Q: The target is non-specific lipid-transfer protein 3 from Arabidopsis thaliana: AISCGTVAGSLAPCATYLSKGGLVPPSCCAGVKTLNSMAKTTPDRQQACRCIQSTAKSISGLNPSLASGLPGKCGVSIPYPISMSTNCNNIK

The starting minibinder is: QNLLSGLSREHREQARVFRRIIRMLMRRYAQAGGGDSEDAREYRRELESALREFRRFLREARAADQ

Predicted complex (target, then binder):
Amino acid sequence: AISCGTVAGSLAPCATYLSKGGLVPPSCCAGVKTLNSMAKTTPDRQQACRCIQSTAKSISGLNPSLASGLPGKCGVSIPYPISMSTNCNNIK
Amino acid sequence: QNLLSGLSREHREQARVFRRIIRMLMRRYAQAGGGDSEDAREYRRELESALREFRRFLREARAADQ
């Protein structure tokens, strides 16, 4: 099962990038790839979505455009966005 | 008291993410009445998991920053 502690740990290396921009740290992309691999069922993807939003709220000064673009910068297609605006109940 | 002492700037920022998630879970657990409700038990399990991950993170971060 997906926990918000695990999601927070995977995304914590991204915190500076998501607030200040610059280069995406390799550890941040490793975390994004880990999140991409975790959720196998619709309930898991919905929970990951909720945990990602909670983690994003914990990052001071988060830039929404950097968050939405992060999977592409890391070369992954994630079925659940790193975005405050997503309705997690709509994730299939 | 000096939980974040000695960490690099990057690791301190990462630690703050964990701390905010843990505070959120503690608040939700308290709001659920702390105890026997299904919601409270779920928040307690999430909190315990988050604390375990945070302790692991601190151990690894301190080793790396030495």

A: All structures and binding outcomes here are predicted rather than measured.

Q: The binder's Glu53, in helix 2, only grazes the target's Gly5 and Thr6. What does Glu53 to Phe do?

A: The mutant comes out behind in the prediction, with no reliable placement on the target. An aromatic ring may be a poor substitute for a flexible, charged side chain here, but no contacts show why.

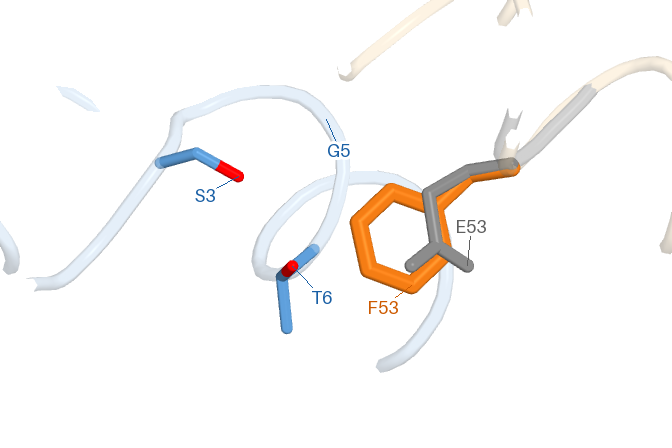
Glu53 to Phe, overlaid on the earlier pose, with the old side chain gray, the new one orange and target Ser3, Gly5 and Thr6 blue. Here and below, any dashes link polar atoms that lie close in one sampled model; a bond that most other predictions lack is treated as absent in the text.

Q: In helix 1, binder Val17 rests against target Ala12. How does Val17 to Gln fare?

A: It is predicted to be harmful, and the binding arrangement becomes uncertain. A longer, polar side chain probably suits alanine's methyl group less well.

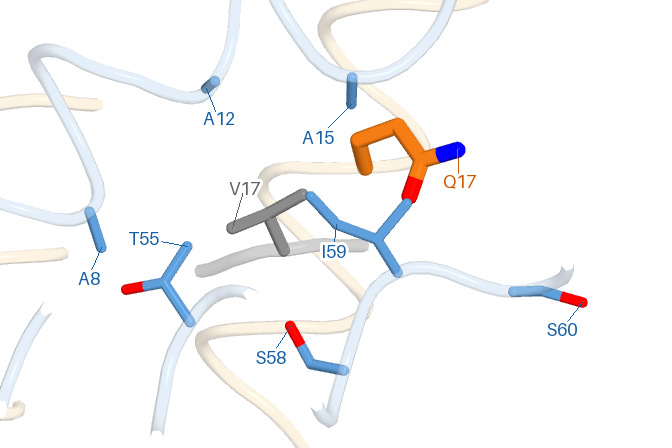
Val17 to Gln, near target Ala12, Ala15 and Ile59.

Q: Binder Gln14 lies against target Ala12 and Pro13. What about Gln14 to Thr?

A: That is a predicted loss, with no dependable pose. Threonine is shorter and less favorable in a helix, either of which might matter.

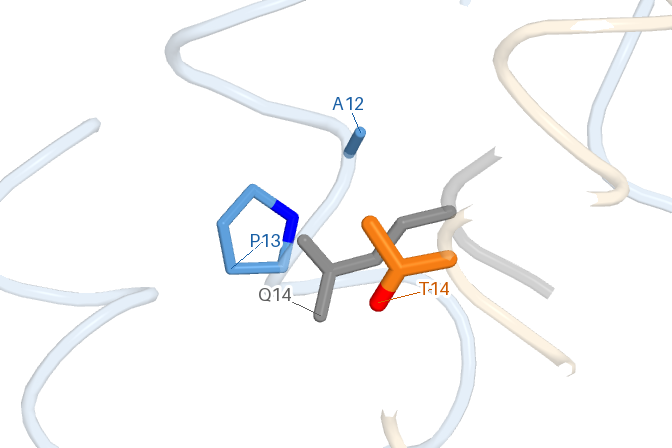
Gln14 to Thr, beside target Ala12 and Pro13.

Q: Suppose Gln14 to Ile comes with Ser49 to Asn, replacing a helix 2 serine that hydrogen-bonds to target Ser3?

A: The pair is predicted to bind more weakly, and its docking is unclear. Disturbed packing or a lost hydrogen bond could be responsible; the two mutations cannot be separated.

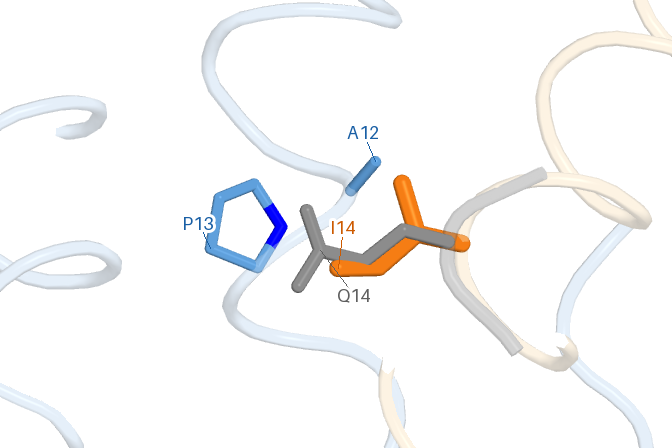
Gln14 to Ile, beside target Ala12 and Pro13.

Q: And Ser49 to Tyr alone, at that same contact with target Ser3?

A: The predicted effect is negative. No convincing complex emerges, perhaps because tyrosine holds its hydroxyl too far out to stand in for serine.

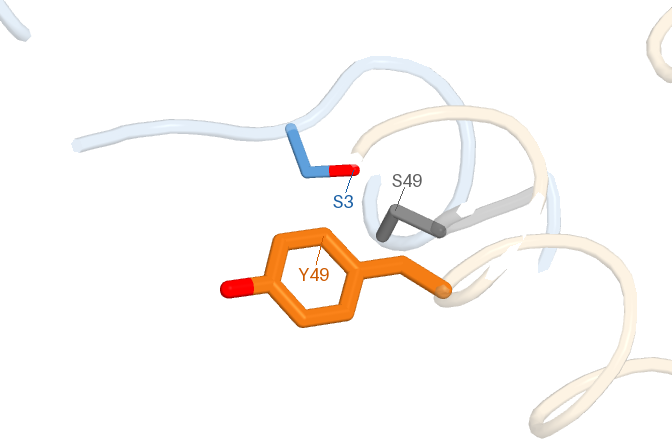
Ser49 to Tyr, next to target Ser3.

Q: Glu13, in binder helix 1, hydrogen-bonds to target Thr16 and forms a salt bridge with target Lys20. What if Glu13 to Tyr accompanies Ser49 to Asn?

A: This mutant comes out behind in the prediction and lacks a well-defined pose. Tyrosine cannot keep the salt bridge, but both mutants carrying Asn49 lose, so either mutation may be at fault.

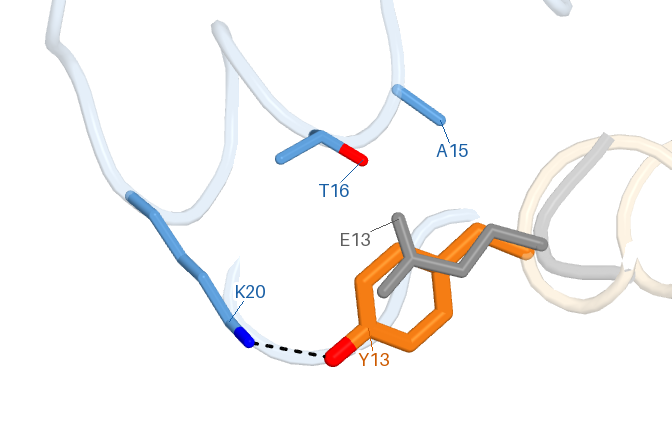
Glu13 to Tyr, near target Ala15, Thr16 and Lys20.

Q: How about Gln14 to Lys, facing target Ala12 and Pro13, plus Arg28 to Lys, where helix 1 just brushes target Ser54?

A: Together they are predicted to be harmful. The binder's position is too uncertain for contacts to explain the loss.

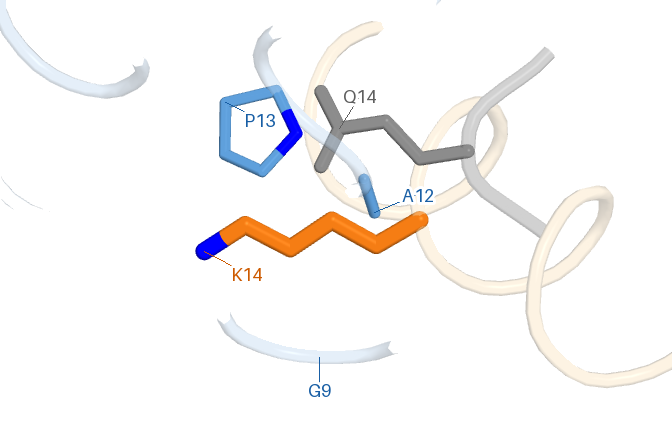
Gln14 to Lys, near target Gly9, Ala12 and Pro13.

Q: Binder Val17 touches target Ala12, and Glu46 in helix 2 hydrogen-bonds to target Gln47. What do Val17 to Ile and Glu46 to Met do together?

A: They give a predicted loss, without a trustworthy pose. Methionine lacks glutamate's hydrogen-bonding oxygens and isoleucine adds bulk, so either could contribute.

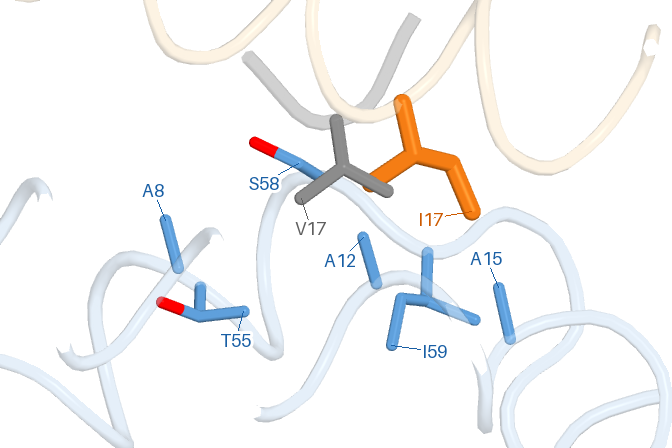
Val17 to Ile, near target Ala12, Ala15 and Ile59.

Q: What does Arg28 to Lys do by itself, given the arginine's faint contact with target Ser54?

A: It is predicted to be harmless but no better, so the starting design remains the template. The lysine makes no lasting target contact. This suggests that Gln14 to Lys drives the loss when the two are paired.

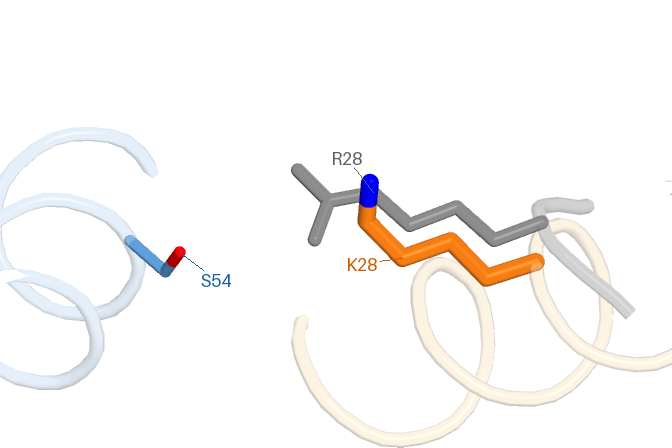
Arg28 to Lys, beside target Ser54.

Q: Glu10, in binder helix 1, hydrogen-bonds to target Thr16. What follows from Glu10 to Tyr?

A: Predicted binding is about the same, and the mutation is not kept. The tyrosine hydrogen-bonds to target Ser27 instead, so one polar contact may compensate for the other.

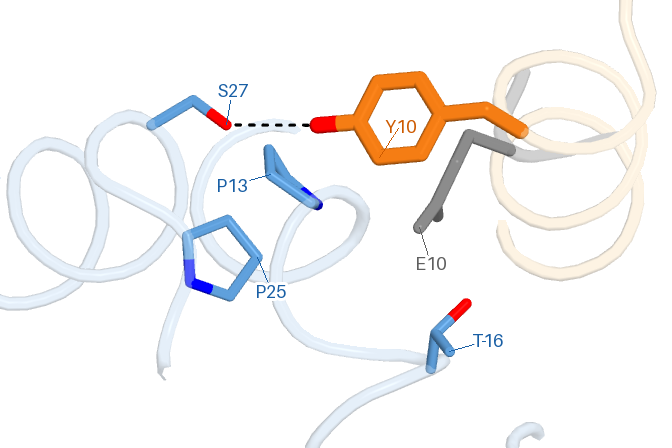
Glu10 to Tyr, with target Pro13, Thr16, Pro25 and Ser27.

Q: Binder Phe18, also in helix 1, sits over target Gly9. How does Phe18 to Trp do?

A: It is predicted to bind more weakly, with no clear docking arrangement. Glycine lets a ring approach the target helix closely, and that space may not accommodate the larger indole.

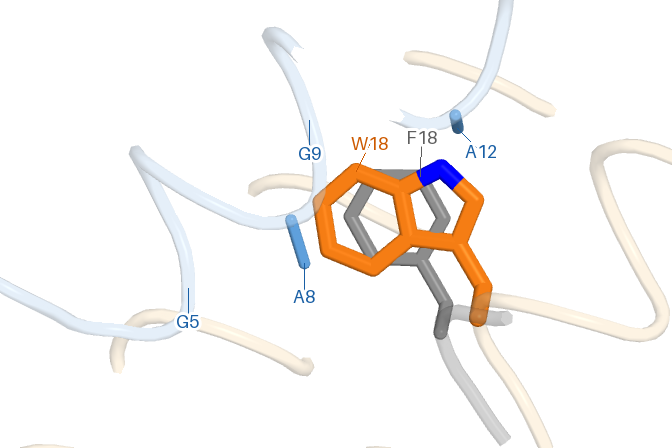
Phe18 to Trp, near target Gly5, Ala8, Gly9 and Ala12.

Q: One helical turn along, binder Ile21 contacts target Ala8 and Ser54. What about Ile21 to Leu?

A: That is a large predicted gain, and this mutant becomes the template. Leu21 nestles against target Cys4 and Ser54 and makes a backbone hydrogen bond to target Ser58. Binder Val17 now meets target Ile59, and binder Arg28 hydrogen-bonds to target Ser54, although it also nears the like-charged target Lys57. Binder Glu10 loses its bond to target Thr16.

Leucine has the same size as isoleucine but branches farther from the backbone, which plausibly lets the whole helix seat better.

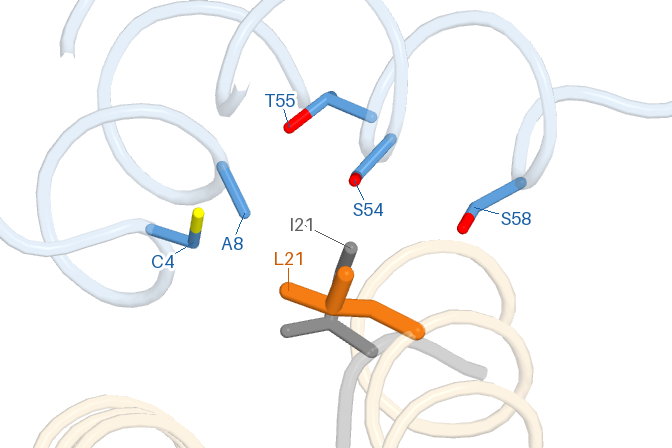
Ile21 to Leu, among target Cys4, Ala8, Ser54 and Ser58.

Q: In this template, the neighboring Arg20 leans on target Ser58. What does Arg20 to Ser do?

A: Its predicted effect is negative. The serine still touches target Ser58, but binder Leu21 loses its backbone bond to that residue, and binder Glu53 loses its packing against target Thr6. The much shorter side chain may let the binder shift.

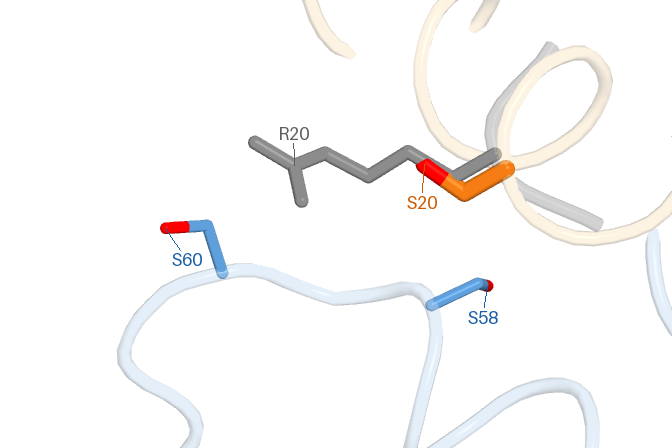
Arg20 to Ser, beside target Ser58 and Ser60.

Q: Binder Glu60, in helix 2, has no consistent contact with the target. Does Glu60 to Arg matter?

A: The prediction is essentially unchanged, and the template stays. The arginine also finds no steady partner, probably explaining why the charge reversal is tolerated.

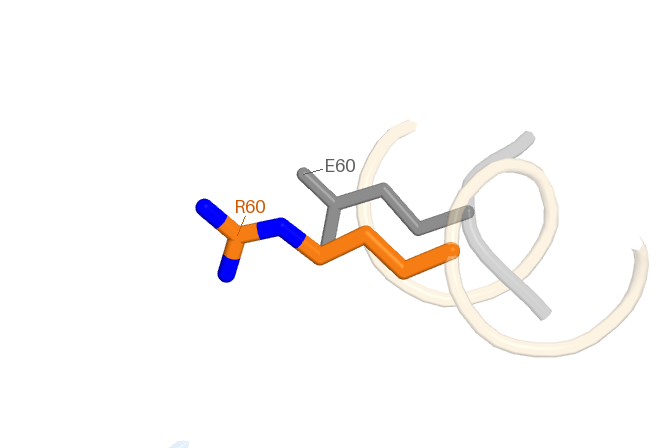
Glu60 to Arg, with no target residue close enough to draw.

Q: What about Arg20 to Asn with Glu53 to Phe? Here the arginine touches target Ser58, and the glutamate lies against target Gly5 and Thr6.

A: The pair comes out behind the template in the prediction. Asn20 keeps the contact with target Ser58 and hydrogen-bonds to its backbone, while Phe53 still covers target Gly5 and Thr6. These contacts do not explain the loss, though Phe53 is suspect because it also loses alone in the starting design.

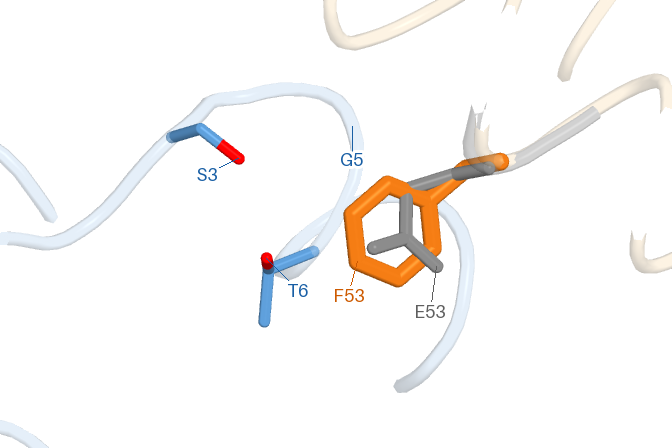
Glu53 to Phe, near target Ser3, Gly5 and Thr6.

Q: Binder Leu21 engages target Cys4, Ser54 and Ser58. What happens with Leu21 to Asn?

A: The predicted loss is large, and the binder no longer has a credible pose. Asparagine resembles leucine in shape but is polar, suggesting that this spot needs nonpolar packing as well as suitable branching.

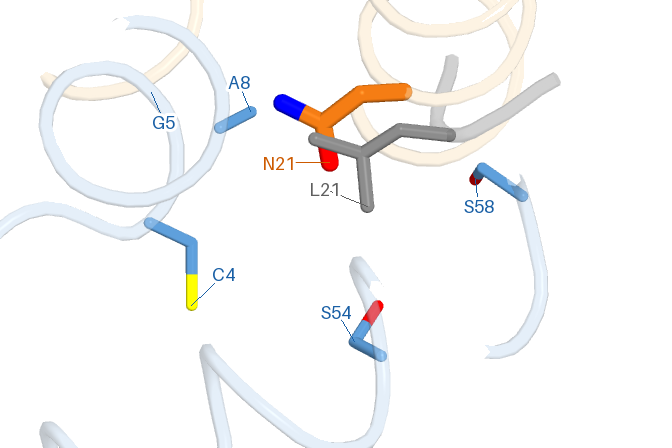
Leu21 to Asn, among target Cys4, Ala8, Ser54 and Ser58.

Q: The template's Glu13 hydrogen-bonds to target Thr16, and its Arg20 touches target Ser58. How do Glu13 to Ile and Arg20 to Asn fare together?

A: This mutant is predicted to bind more tightly, and both mutations enter the template. Ile13 only skims target Ala15 and Thr16. Asn20 rests on target Ser58 and hydrogen-bonds to its backbone, while binder Glu10 regains its bond to target Thr16. Those bonds may account for the gain, but neither mutation appears alone, so neither can take the credit.

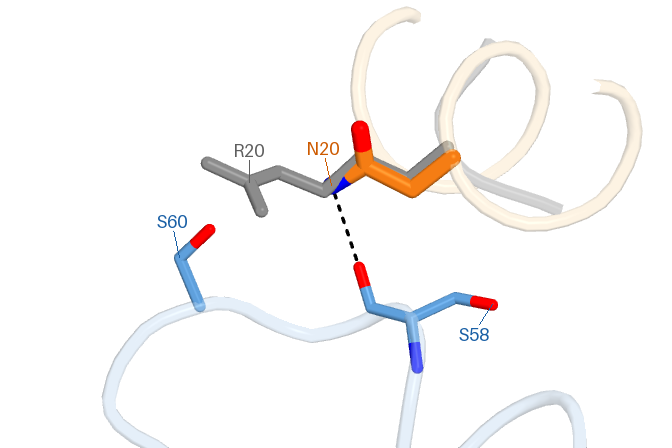
Arg20 to Asn, beside target Ser58 and Ser60.

Q: Which design is best overall?

A: The one carrying Glu13 to Ile, Arg20 to Asn and Ile21 to Leu. It comes out far ahead of the start in the prediction, with a confidently modelled interface. Its sequence is: QNLLSGLSREHRIQARVFRNLIRMLMRRYAQAGGGDSEDAREYRRELESALREFRRFLREARAADQ

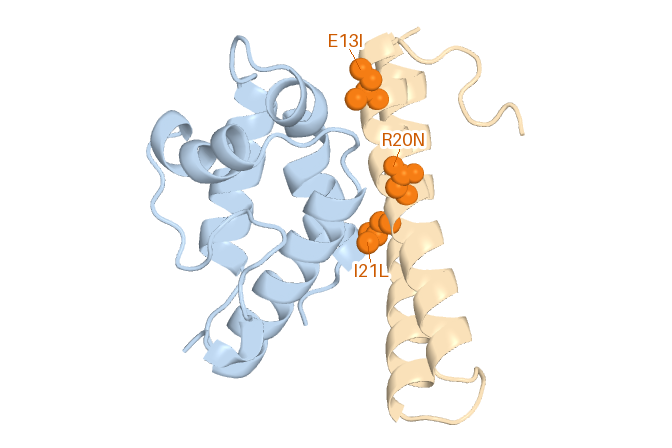
The final complex, with the target pale blue, the binder pale orange and side chains that differ from the start as orange spheres.

Q: What does this target want from a binder?

A: Above all, the predictions favor leucine at binder position 21, against target Cys4 and Ser54. Along the same helix, they favor Gln14 on target Ala12 and Pro13, compact Val17 on target Ile59, and Phe18 over target Ala8 and Gly9. Binder Met24, never varied, adds packing against target Ser54 and Lys57.

Polar contacts surround this core. The binder's Glu10, Asn20 and Arg28 hydrogen-bond to the target's Thr16, Ser58 and Ser54 respectively, with Asn20 favored in combination with Ile13. From helix 2, Glu46 bonds to target Gln47 and the backbone of target Cys4, small Ser49 bonds to target Ser3, and Glu53 lies on target Gly5 and Thr6.

The predictions tolerate Tyr10, Lys28 and Arg60 in the binder, without gain. They disfavor polar amides at 17 and 21, threonine at 14, serine at 20, and bulkier aromatic replacements at 18, 49 and 53. Many of those losses come from the starting design and lack a reliable pose, so their structural causes remain inferences.